The target is a small protein of the TIGR04540 family, from bacteria of the order Bacillales, and the sequence used here may be just one domain of it. The site of interest is a mostly helical surface where aromatic and aliphatic side chains sit among charged ones. The binder is a nanobody of 121 residues. All structures and binding outcomes described here come from computation, not from measurement.

Target sequence: MQVKMFYRTQREVGIIINQIVDAYWDEEICEKGLINQITRLYTNNKDRIYKGNEFTTVLKQQCGKRRLEVVERIINMQQTKQSIHK

Starting nanobody: EVQLVESGGGLVQPGGSLRLSCAASGSIFSIADMAWYRQAPGKGRELVAGIDYRGSTNYADSVKGRFTISRDNAKNTLYLQMNSLRPEDTAVYYCAFSLGGGLFGGGLAYWGQGTLVTVSS

This is the structural model for those sequences.
Amino acid sequence: MQVKMFYRTQREVGIIINQIVDAYWDEEICEKGLINQITRLYTNNKDRIYKGNEFTTVLKQQCGKRRLEVVERIINMQQTKQSIHK
Amino acid sequence: EVQLVESGGGLVQPGGSLRLSCAASGSIFSIADMAWYRQAPGKGRELVAGIDYRGSTNYADSVKGRFTISRDNAKNTLYLQMNSLRPEDTAVYYCAFSLGGGLFGGGLAYWGQGTLVTVSS
């Protein structure tokens, strides 16, 4: 799976999130790959993923609750790691 | 890649106790939901106990008060303490592990190979 560093629109980011999470659920990528790709996507495209404390409306509609829960848990894990191990 | 290895099963008399362990590999243990399922001969697999990534637990009515699920994120290990065992607890016990709700509503779940618990007088 080829994931760019940056995307132009929220819809493009949503498509990539779906592809990454679906690839994980289909056993095409492992947990390490899932975490690495979601983390890179988030780090480089924060404003297309979150608006304030919530996912953007486009992502909520396009990705759905189950995929975004996976995304949220990974993002929160990485932020907790940074806070604890700084 | 997640790998799950159960241990601690065996033969025990009614009223006895066993502690099951599930050692997990992989980097997602701390953010996963986990559960113990069991399957008695000729029956379907049923949920015994679950623990979400925040530590919140739930139990089947048939084991409530007798079994305790717990997790140790530092050791990547899930536990099931089974007390006051009964013959009807005889089953193969499976550790299960999922990110994103797969234990209860679809999506990917990982399963161990199972450990046999036999409760017999």

Residues are numbered sequentially along each chain, not by an antibody scheme. At the start, the nanobody's first binding loop, CDR1, lays Ile28 against the target's Glu31 and Ile35, and Ile31 against its Arg73, Ile74 and Met77. Target Arg73 also forms a salt bridge with CDR1's Asp33 and meets Tyr53 of CDR2. From CDR3, Leu99 reaches the target's Tyr24 and Val70, while Leu108 covers its Tyr24, Trp25 and Glu27.

Each round makes a mutation in the parent sequence, meaning the best nanobody so far, and is judged against that parent.

## Round 1: Ile28Trp

Our model estimates that Ile28Trp, in CDR1, leaves binding about the same. The isoleucine rests against the target's Glu31 and Ile35, whereas the tryptophan only grazes Ile35. A larger hydrophobic side chain does not automatically make more contact, and this one seems to be tolerated without finding a snug fit. The parent keeps Ile28.

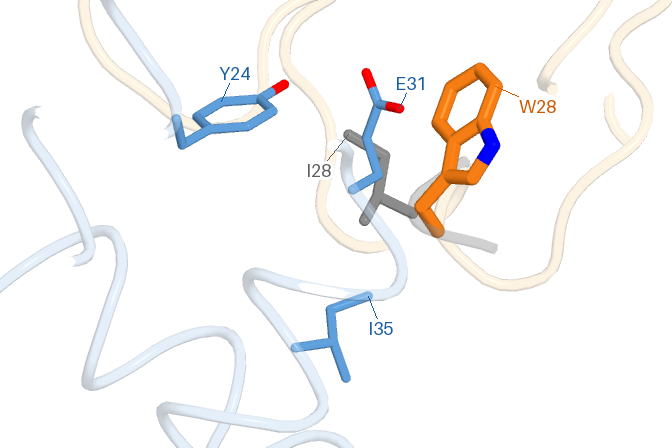
Ile28Trp near the target's Tyr24, Glu31 and Ile35, with the old side chain in gray, the new one in orange and target residues in blue. In every panel, a dashed line is a polar contact in that particular model; only those that persist from model to model count as bonds in the text.

## Round 2: Ala32Pro

The CDR1 variant Ala32Pro is predicted to be a weaker binder than its parent. Alanine makes only glancing contact with target Arg73, and with proline the model cannot place the nanobody reliably. Proline restricts the backbone and removes an amide hydrogen, which may disturb the neighboring Ile31 and Asp33 of the nanobody, both partners of that arginine. Ala32 stays for now.

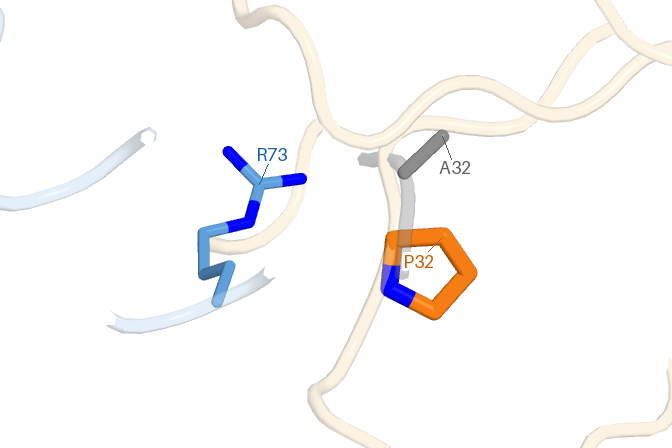
Ala32Pro beside the target's Arg73.

## Round 3: Ala32Leu

With Ala32Leu in place, the nanobody is expected to outperform its parent. Like alanine, leucine hardly meets target Arg73, so direct contact does not explain the gain. The differences appear in CDR3, where Leu99 gains a backbone hydrogen bond to target Trp25 and Leu108 loses its contact with target Tyr24. Perhaps the larger hydrophobic side chain changes how the loops settle against each other. Leu32 is carried forward.

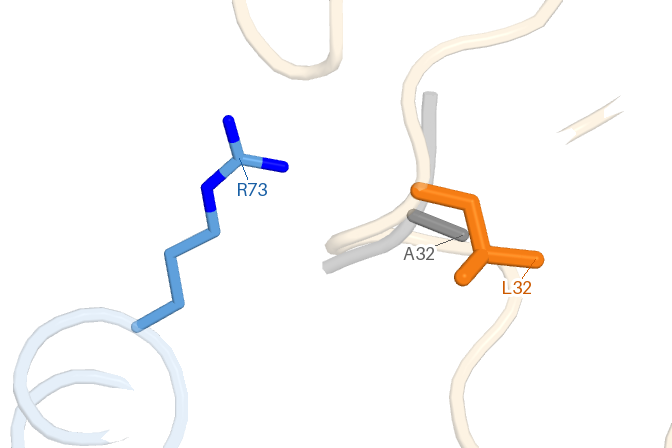
Ala32Leu beside the target's Arg73.

## Round 4: Asp33Asn

By our model's estimate, Asp33Asn diminishes binding sharply. The CDR1 aspartate forms a salt bridge with target Arg73, and the asparagine variant has no dependable docking position. Asparagine is nearly the same size and can still make hydrogen bonds, so the missing negative charge is the likely cause. The parent retains Asp33.

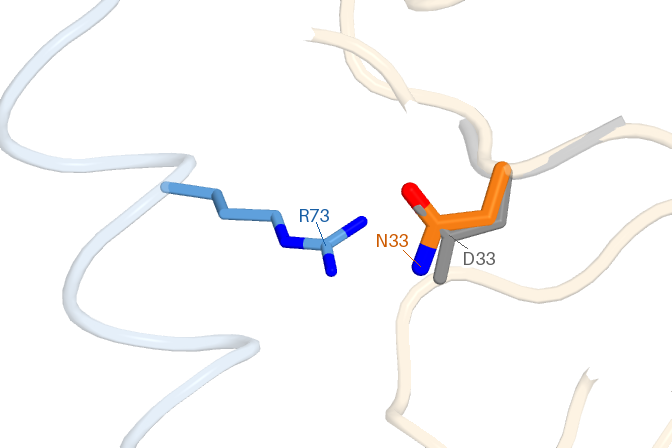
Asp33Asn, laid onto the parent's pose, with the target's Arg73.

## Round 5: Leu99Val

As a variant of the parent sequence, Leu99Val is a stronger predicted binder. Leucine at this CDR3 position contacts the target's Tyr24 and Val70 and makes a backbone hydrogen bond to its Trp25. Valine keeps all of this, and adds contact with target Leu34 and a backbone hydrogen bond to Tyr24. The shorter side chain may let the loop sit closer to this hydrophobic patch.

Other parts of the nanobody gain too: Val2 forms a backbone hydrogen bond with target Glu31, Arg54 makes a salt bridge with target Glu69, and Tyr110 settles against target Tyr24. Val99 joins Leu32 in the parent.

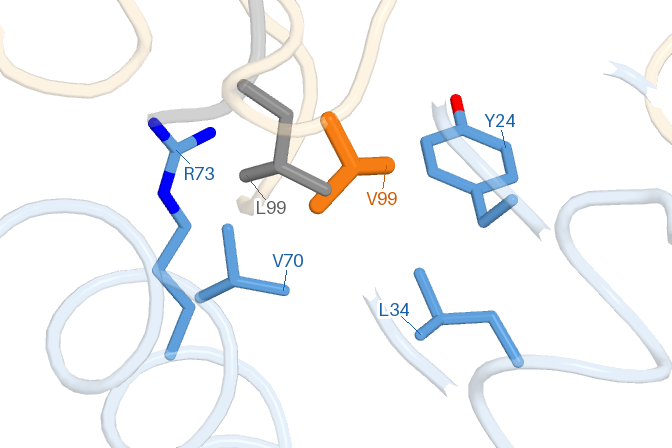
Leu99Val among the target's Tyr24, Leu34, Val70 and Arg73.

## Round 6: Asp52Thr

If Asp52Thr is adopted, the nanobody is expected to bind far less well than its parent. Neither side chain at this CDR2 position makes lasting contact with the target. Even so, the nanobody's Val2 stops resting against target Glu31, and its Val99 loses touch with target Val70. The aspartate may support the shape of the binding loops, though the contacts do not show how. Asp52 remains.

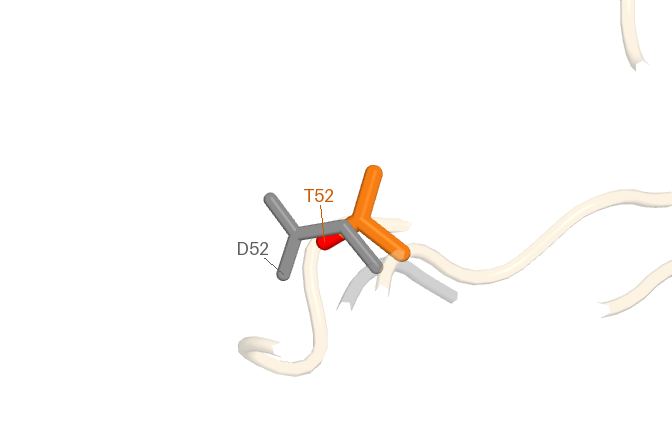
Asp52Thr, with no target residue close enough to be drawn.

## Round 7: Ser98Met

Our model estimates that Ser98Met, in CDR3, greatly reduces binding. Serine only brushes the target's Tyr24 and Arg73, while methionine makes real contact with Tyr24. However, the nanobody's Tyr110 loses its own hold on that tyrosine, and its Val2 loses the backbone hydrogen bond to target Glu31. The longer side chain appears to gain its contact by crowding out others. The parent keeps Ser98.

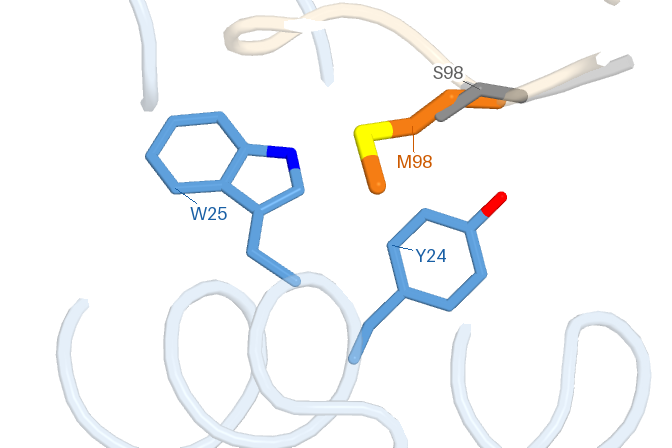
Ser98Met near the target's Tyr24 and Trp25.

## Round 8: Val99Glu

The Val99Glu variant is modelled as a much weaker binder. Valine nestles among the target's Tyr24, Leu34 and Val70, with backbone hydrogen bonds to Tyr24 and Trp25, but glutamate yields no convincing complex. Burying a charge among hydrophobic groups is costly, which would explain why leucine and valine both suit this spot and glutamate does not. Val99 is retained.

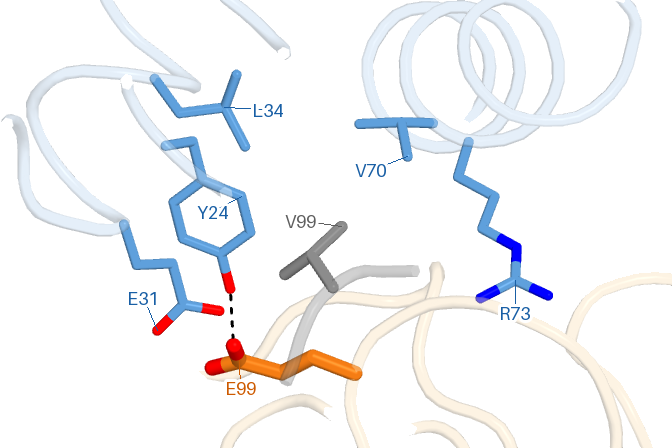
Val99Glu with the target's Tyr24, Glu31, Leu34, Val70 and Arg73.

## Round 9: Leu108Pro

Putting Leu108Pro into CDR3 leaves the parent as much the better predicted binder. Leucine lies against target Glu27, and proline trades this for target Trp25. Meanwhile, the nanobody loses the backbone hydrogen bonds from Val99 to target Trp25 and from Gly100 to target Arg66, along with the salt bridge from Arg54 to target Glu69. Proline's rigid ring probably reshapes the loop and pulls its backbone out of position. The mutation is dropped.

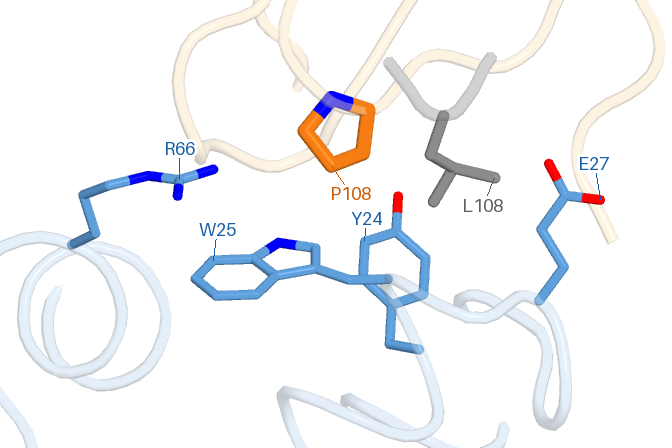
Leu108Pro near the target's Tyr24, Trp25, Glu27 and Arg66.

## Round 10: Arg54Glu

Our model estimates a steep fall in binding for Arg54Glu. The CDR2 arginine pairs with target Glu69, and after the charge is reversed no trustworthy pose emerges. A plausible reading is that an attraction has been replaced by repulsion between acidic side chains. Arg54 stays.

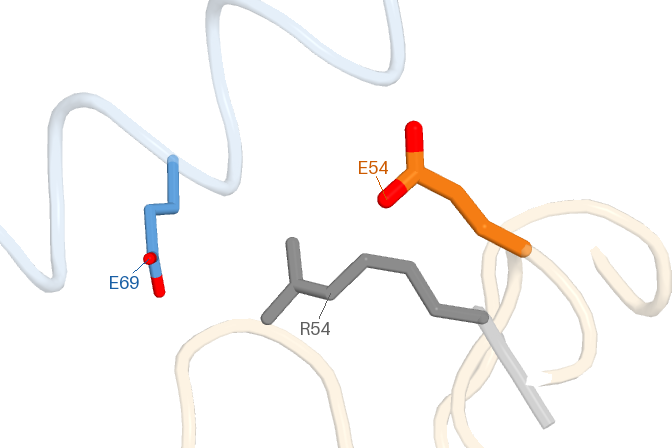
Arg54Glu beside the target's Glu69.

## Round 11: Ser98Glu

Compared with the parent sequence, Ser98Glu is a far weaker predicted binder. Serine lightly touches the target's Tyr24 and Arg73, and glutamate only skims Tyr24, forming no salt bridge with the arginine. The nanobody's Val2 loses both its packing and its hydrogen bond with target Glu31, and its Ile28 parts from target Met77. Since a hydrophobic and a charged replacement both fare badly, size may be the shared problem. Ser98 is kept.

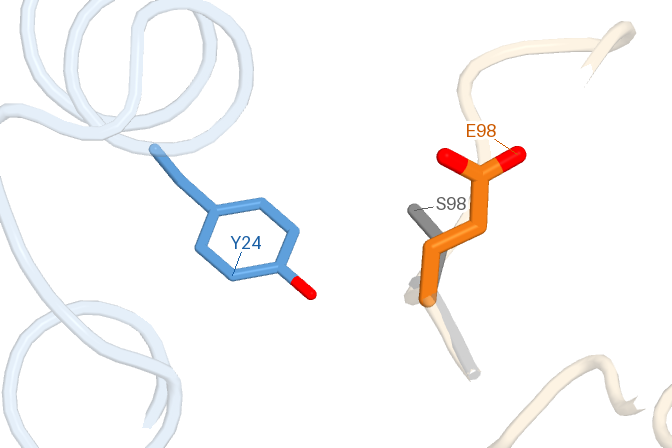
Ser98Glu beside the target's Tyr24.

## Round 12: Leu32Gln

If Leu32Gln goes ahead, the nanobody is expected to fall well behind its parent. Leucine has only marginal contact with target Arg73, yet with glutamine the model cannot settle on a binding position. The two are similar in size, which points to polarity as the trouble. Taken with alanine and proline, this suggests that position 32 favors hydrophobic bulk on an unrestricted backbone, possibly to support the loop. Leu32 remains.

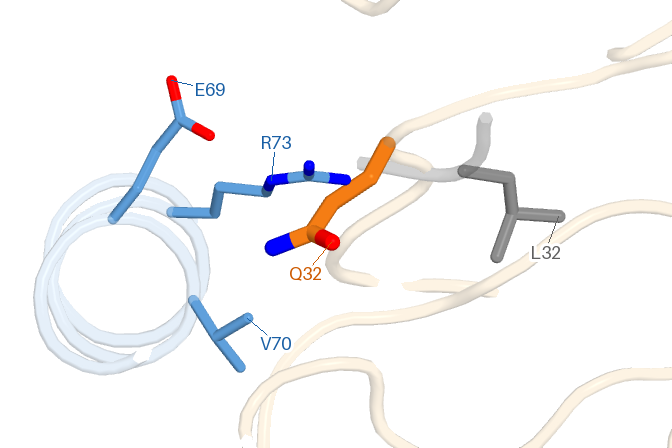
Leu32Gln, laid onto the parent's pose, near the target's Glu69, Val70 and Arg73.

## Round 13: Arg54Tyr

According to our model, Arg54Tyr weakens binding severely. Tyrosine cannot reproduce the arginine's salt bridge to target Glu69, and the variant's placement is uncertain. Because tyrosine is neutral, repulsion alone cannot account for both results at this position. Losing the long, positively charged side chain may be enough. The parent holds on to Arg54.

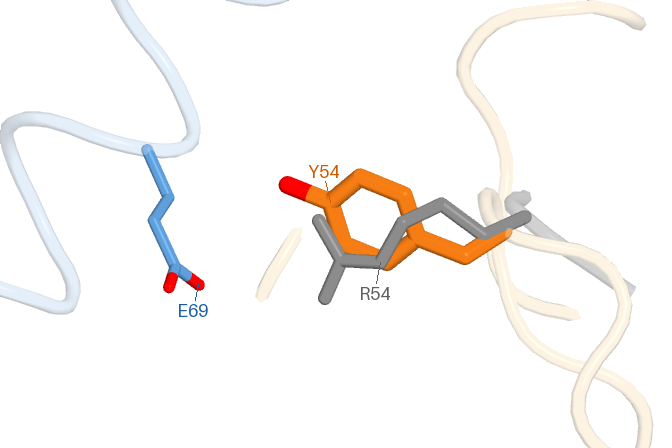
Arg54Tyr beside the target's Glu69.

## Round 14: Ile31Gln

The Ile31Gln variant is computed to be a much poorer binder than the parent. This CDR1 isoleucine fits against the target's Ile35, Arg73 and Met77, and its backbone hydrogen bonds to Arg73. With glutamine, no reliable complex is found. That surface is largely greasy, counting the arginine's hydrocarbon stem, so a polar amide is probably a poor match. Ile31 is retained.

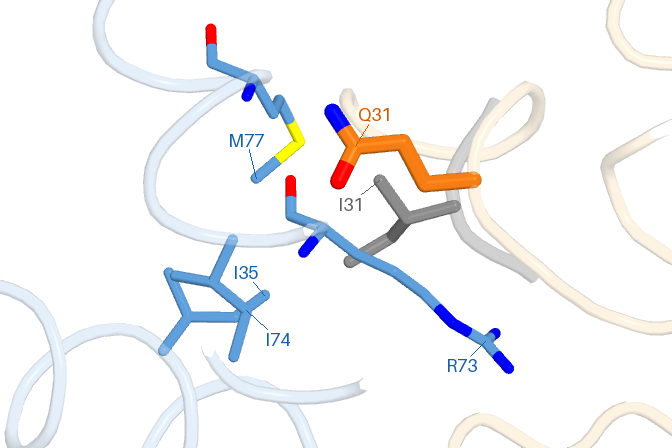
Ile31Gln, laid onto the parent's pose, with the target's Ile35, Arg73, Ile74 and Met77.

## Round 15: Ser27Tyr

With Ser27Tyr in CDR1, the parent is the better predicted binder by a wide margin. Serine makes only faint contact with the target's Met77 and Lys81, and the tyrosine variant cannot be docked with confidence. So little contact does not explain so large a loss, although the ring may be too bulky for the space or may alter the loop. Ser27 stays.

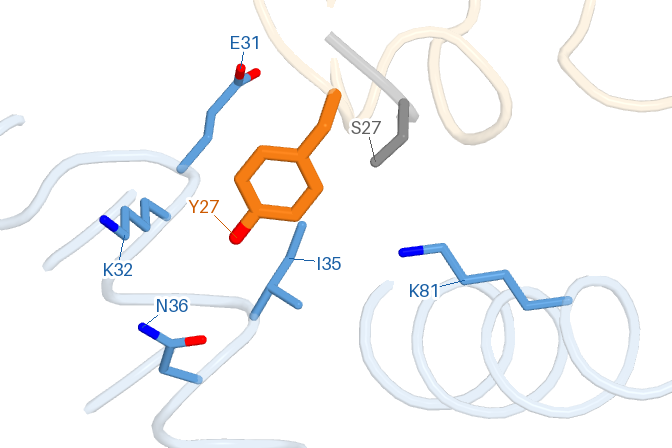
Ser27Tyr near the target's Glu31, Lys32, Ile35, Asn36 and Lys81.

## Round 16: Asp33Gln

Our model estimates that Asp33Gln cuts binding heavily. The nanobody again gives up the charge that pairs with target Arg73, and again has no well-defined pose. Neither the shorter amide of asparagine nor the longer one of glutamine substitutes for aspartate, which strengthens the inference that the salt bridge matters. Asp33 is kept.

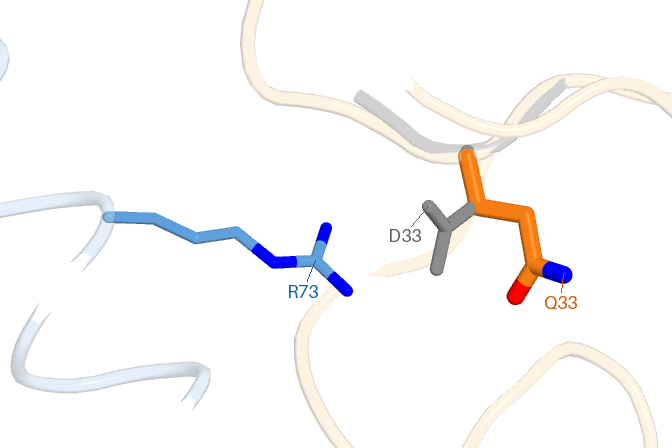
Asp33Gln, laid onto the parent's pose, with the target's Arg73.

## Round 17: Leu108Ile

As a variant of the parent sequence, Leu108Ile is predicted to bind more strongly. Leucine contacts target Glu27, and isoleucine keeps that contact while also resting against target Trp25. Proline reached Trp25 too, but gave up Glu27 and backbone hydrogen bonds elsewhere in CDR3. Isoleucine, which branches closer to the backbone than leucine, seems to cover both target residues without that disruption. Ile108 is carried forward.

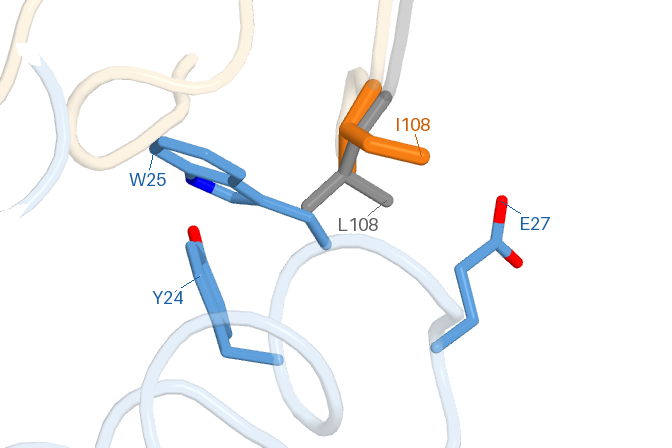
Leu108Ile near the target's Tyr24, Trp25 and Glu27.

## The resulting nanobody

The best design overall is Ala32Leu/Leu99Val/Leu108Ile. It is predicted to bind far better than the starting nanobody, and its modelled interface is of moderate confidence.

Final nanobody: EVQLVESGGGLVQPGGSLRLSCAASGSIFSILDMAWYRQAPGKGRELVAGIDYRGSTNYADSVKGRFTISRDNAKNTLYLQMNSLRPEDTAVYYCAFSVGGGLFGGGIAYWGQGTLVTVSS

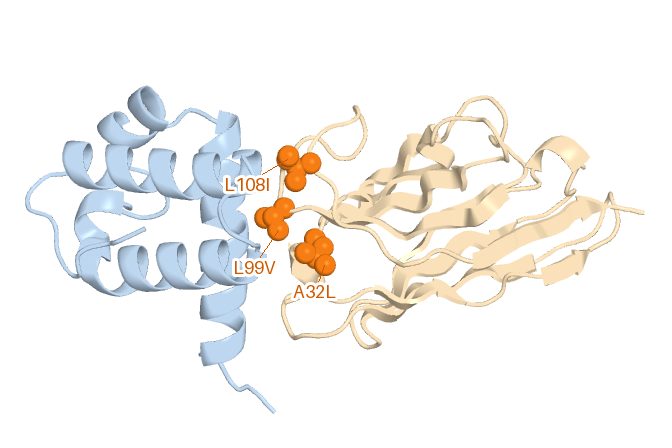
The whole final complex, with the target in pale blue, the nanobody in pale orange and the side chains that differ from the start as orange spheres.

## What this target wants from a binder

The predictions favor compact, branched hydrophobic side chains at the main points of contact. In CDR3, Val99 fits against the target's Tyr24, Leu34, Val70 and Arg73, and Ile108 covers its Trp25 and Glu27. In CDR1, Ile31 and Ile28 meet the target's Ile35 and Met77, though tryptophan does about as well at 28. The CDR3 backbone contributes as well, with Val99 hydrogen bonding to the target's Tyr24 and Trp25, and Gly100 to its Trp25 and Arg66. Around these, the nanobody's Val2 and Phe97 contact target Glu31, Tyr110 contacts target Tyr24, and Tyr53 lies against target Glu69 and Arg73.

For charge, the predictions favor aspartate at nanobody position 33, opposite target Arg73. They also favor arginine at 54 over glutamate or tyrosine, although its salt bridge to target Glu69 is not among the final model's contacts. Positions with little or no direct contact matter too: leucine is preferred at 32, aspartate at 52, and small serines at 27 and 98.

The changes to avoid in the nanobody, by these predictions, are polar or charged side chains at 31, 32 and 99, neutral amides at 33, added bulk at 27 and 98, and proline at 32 or 108.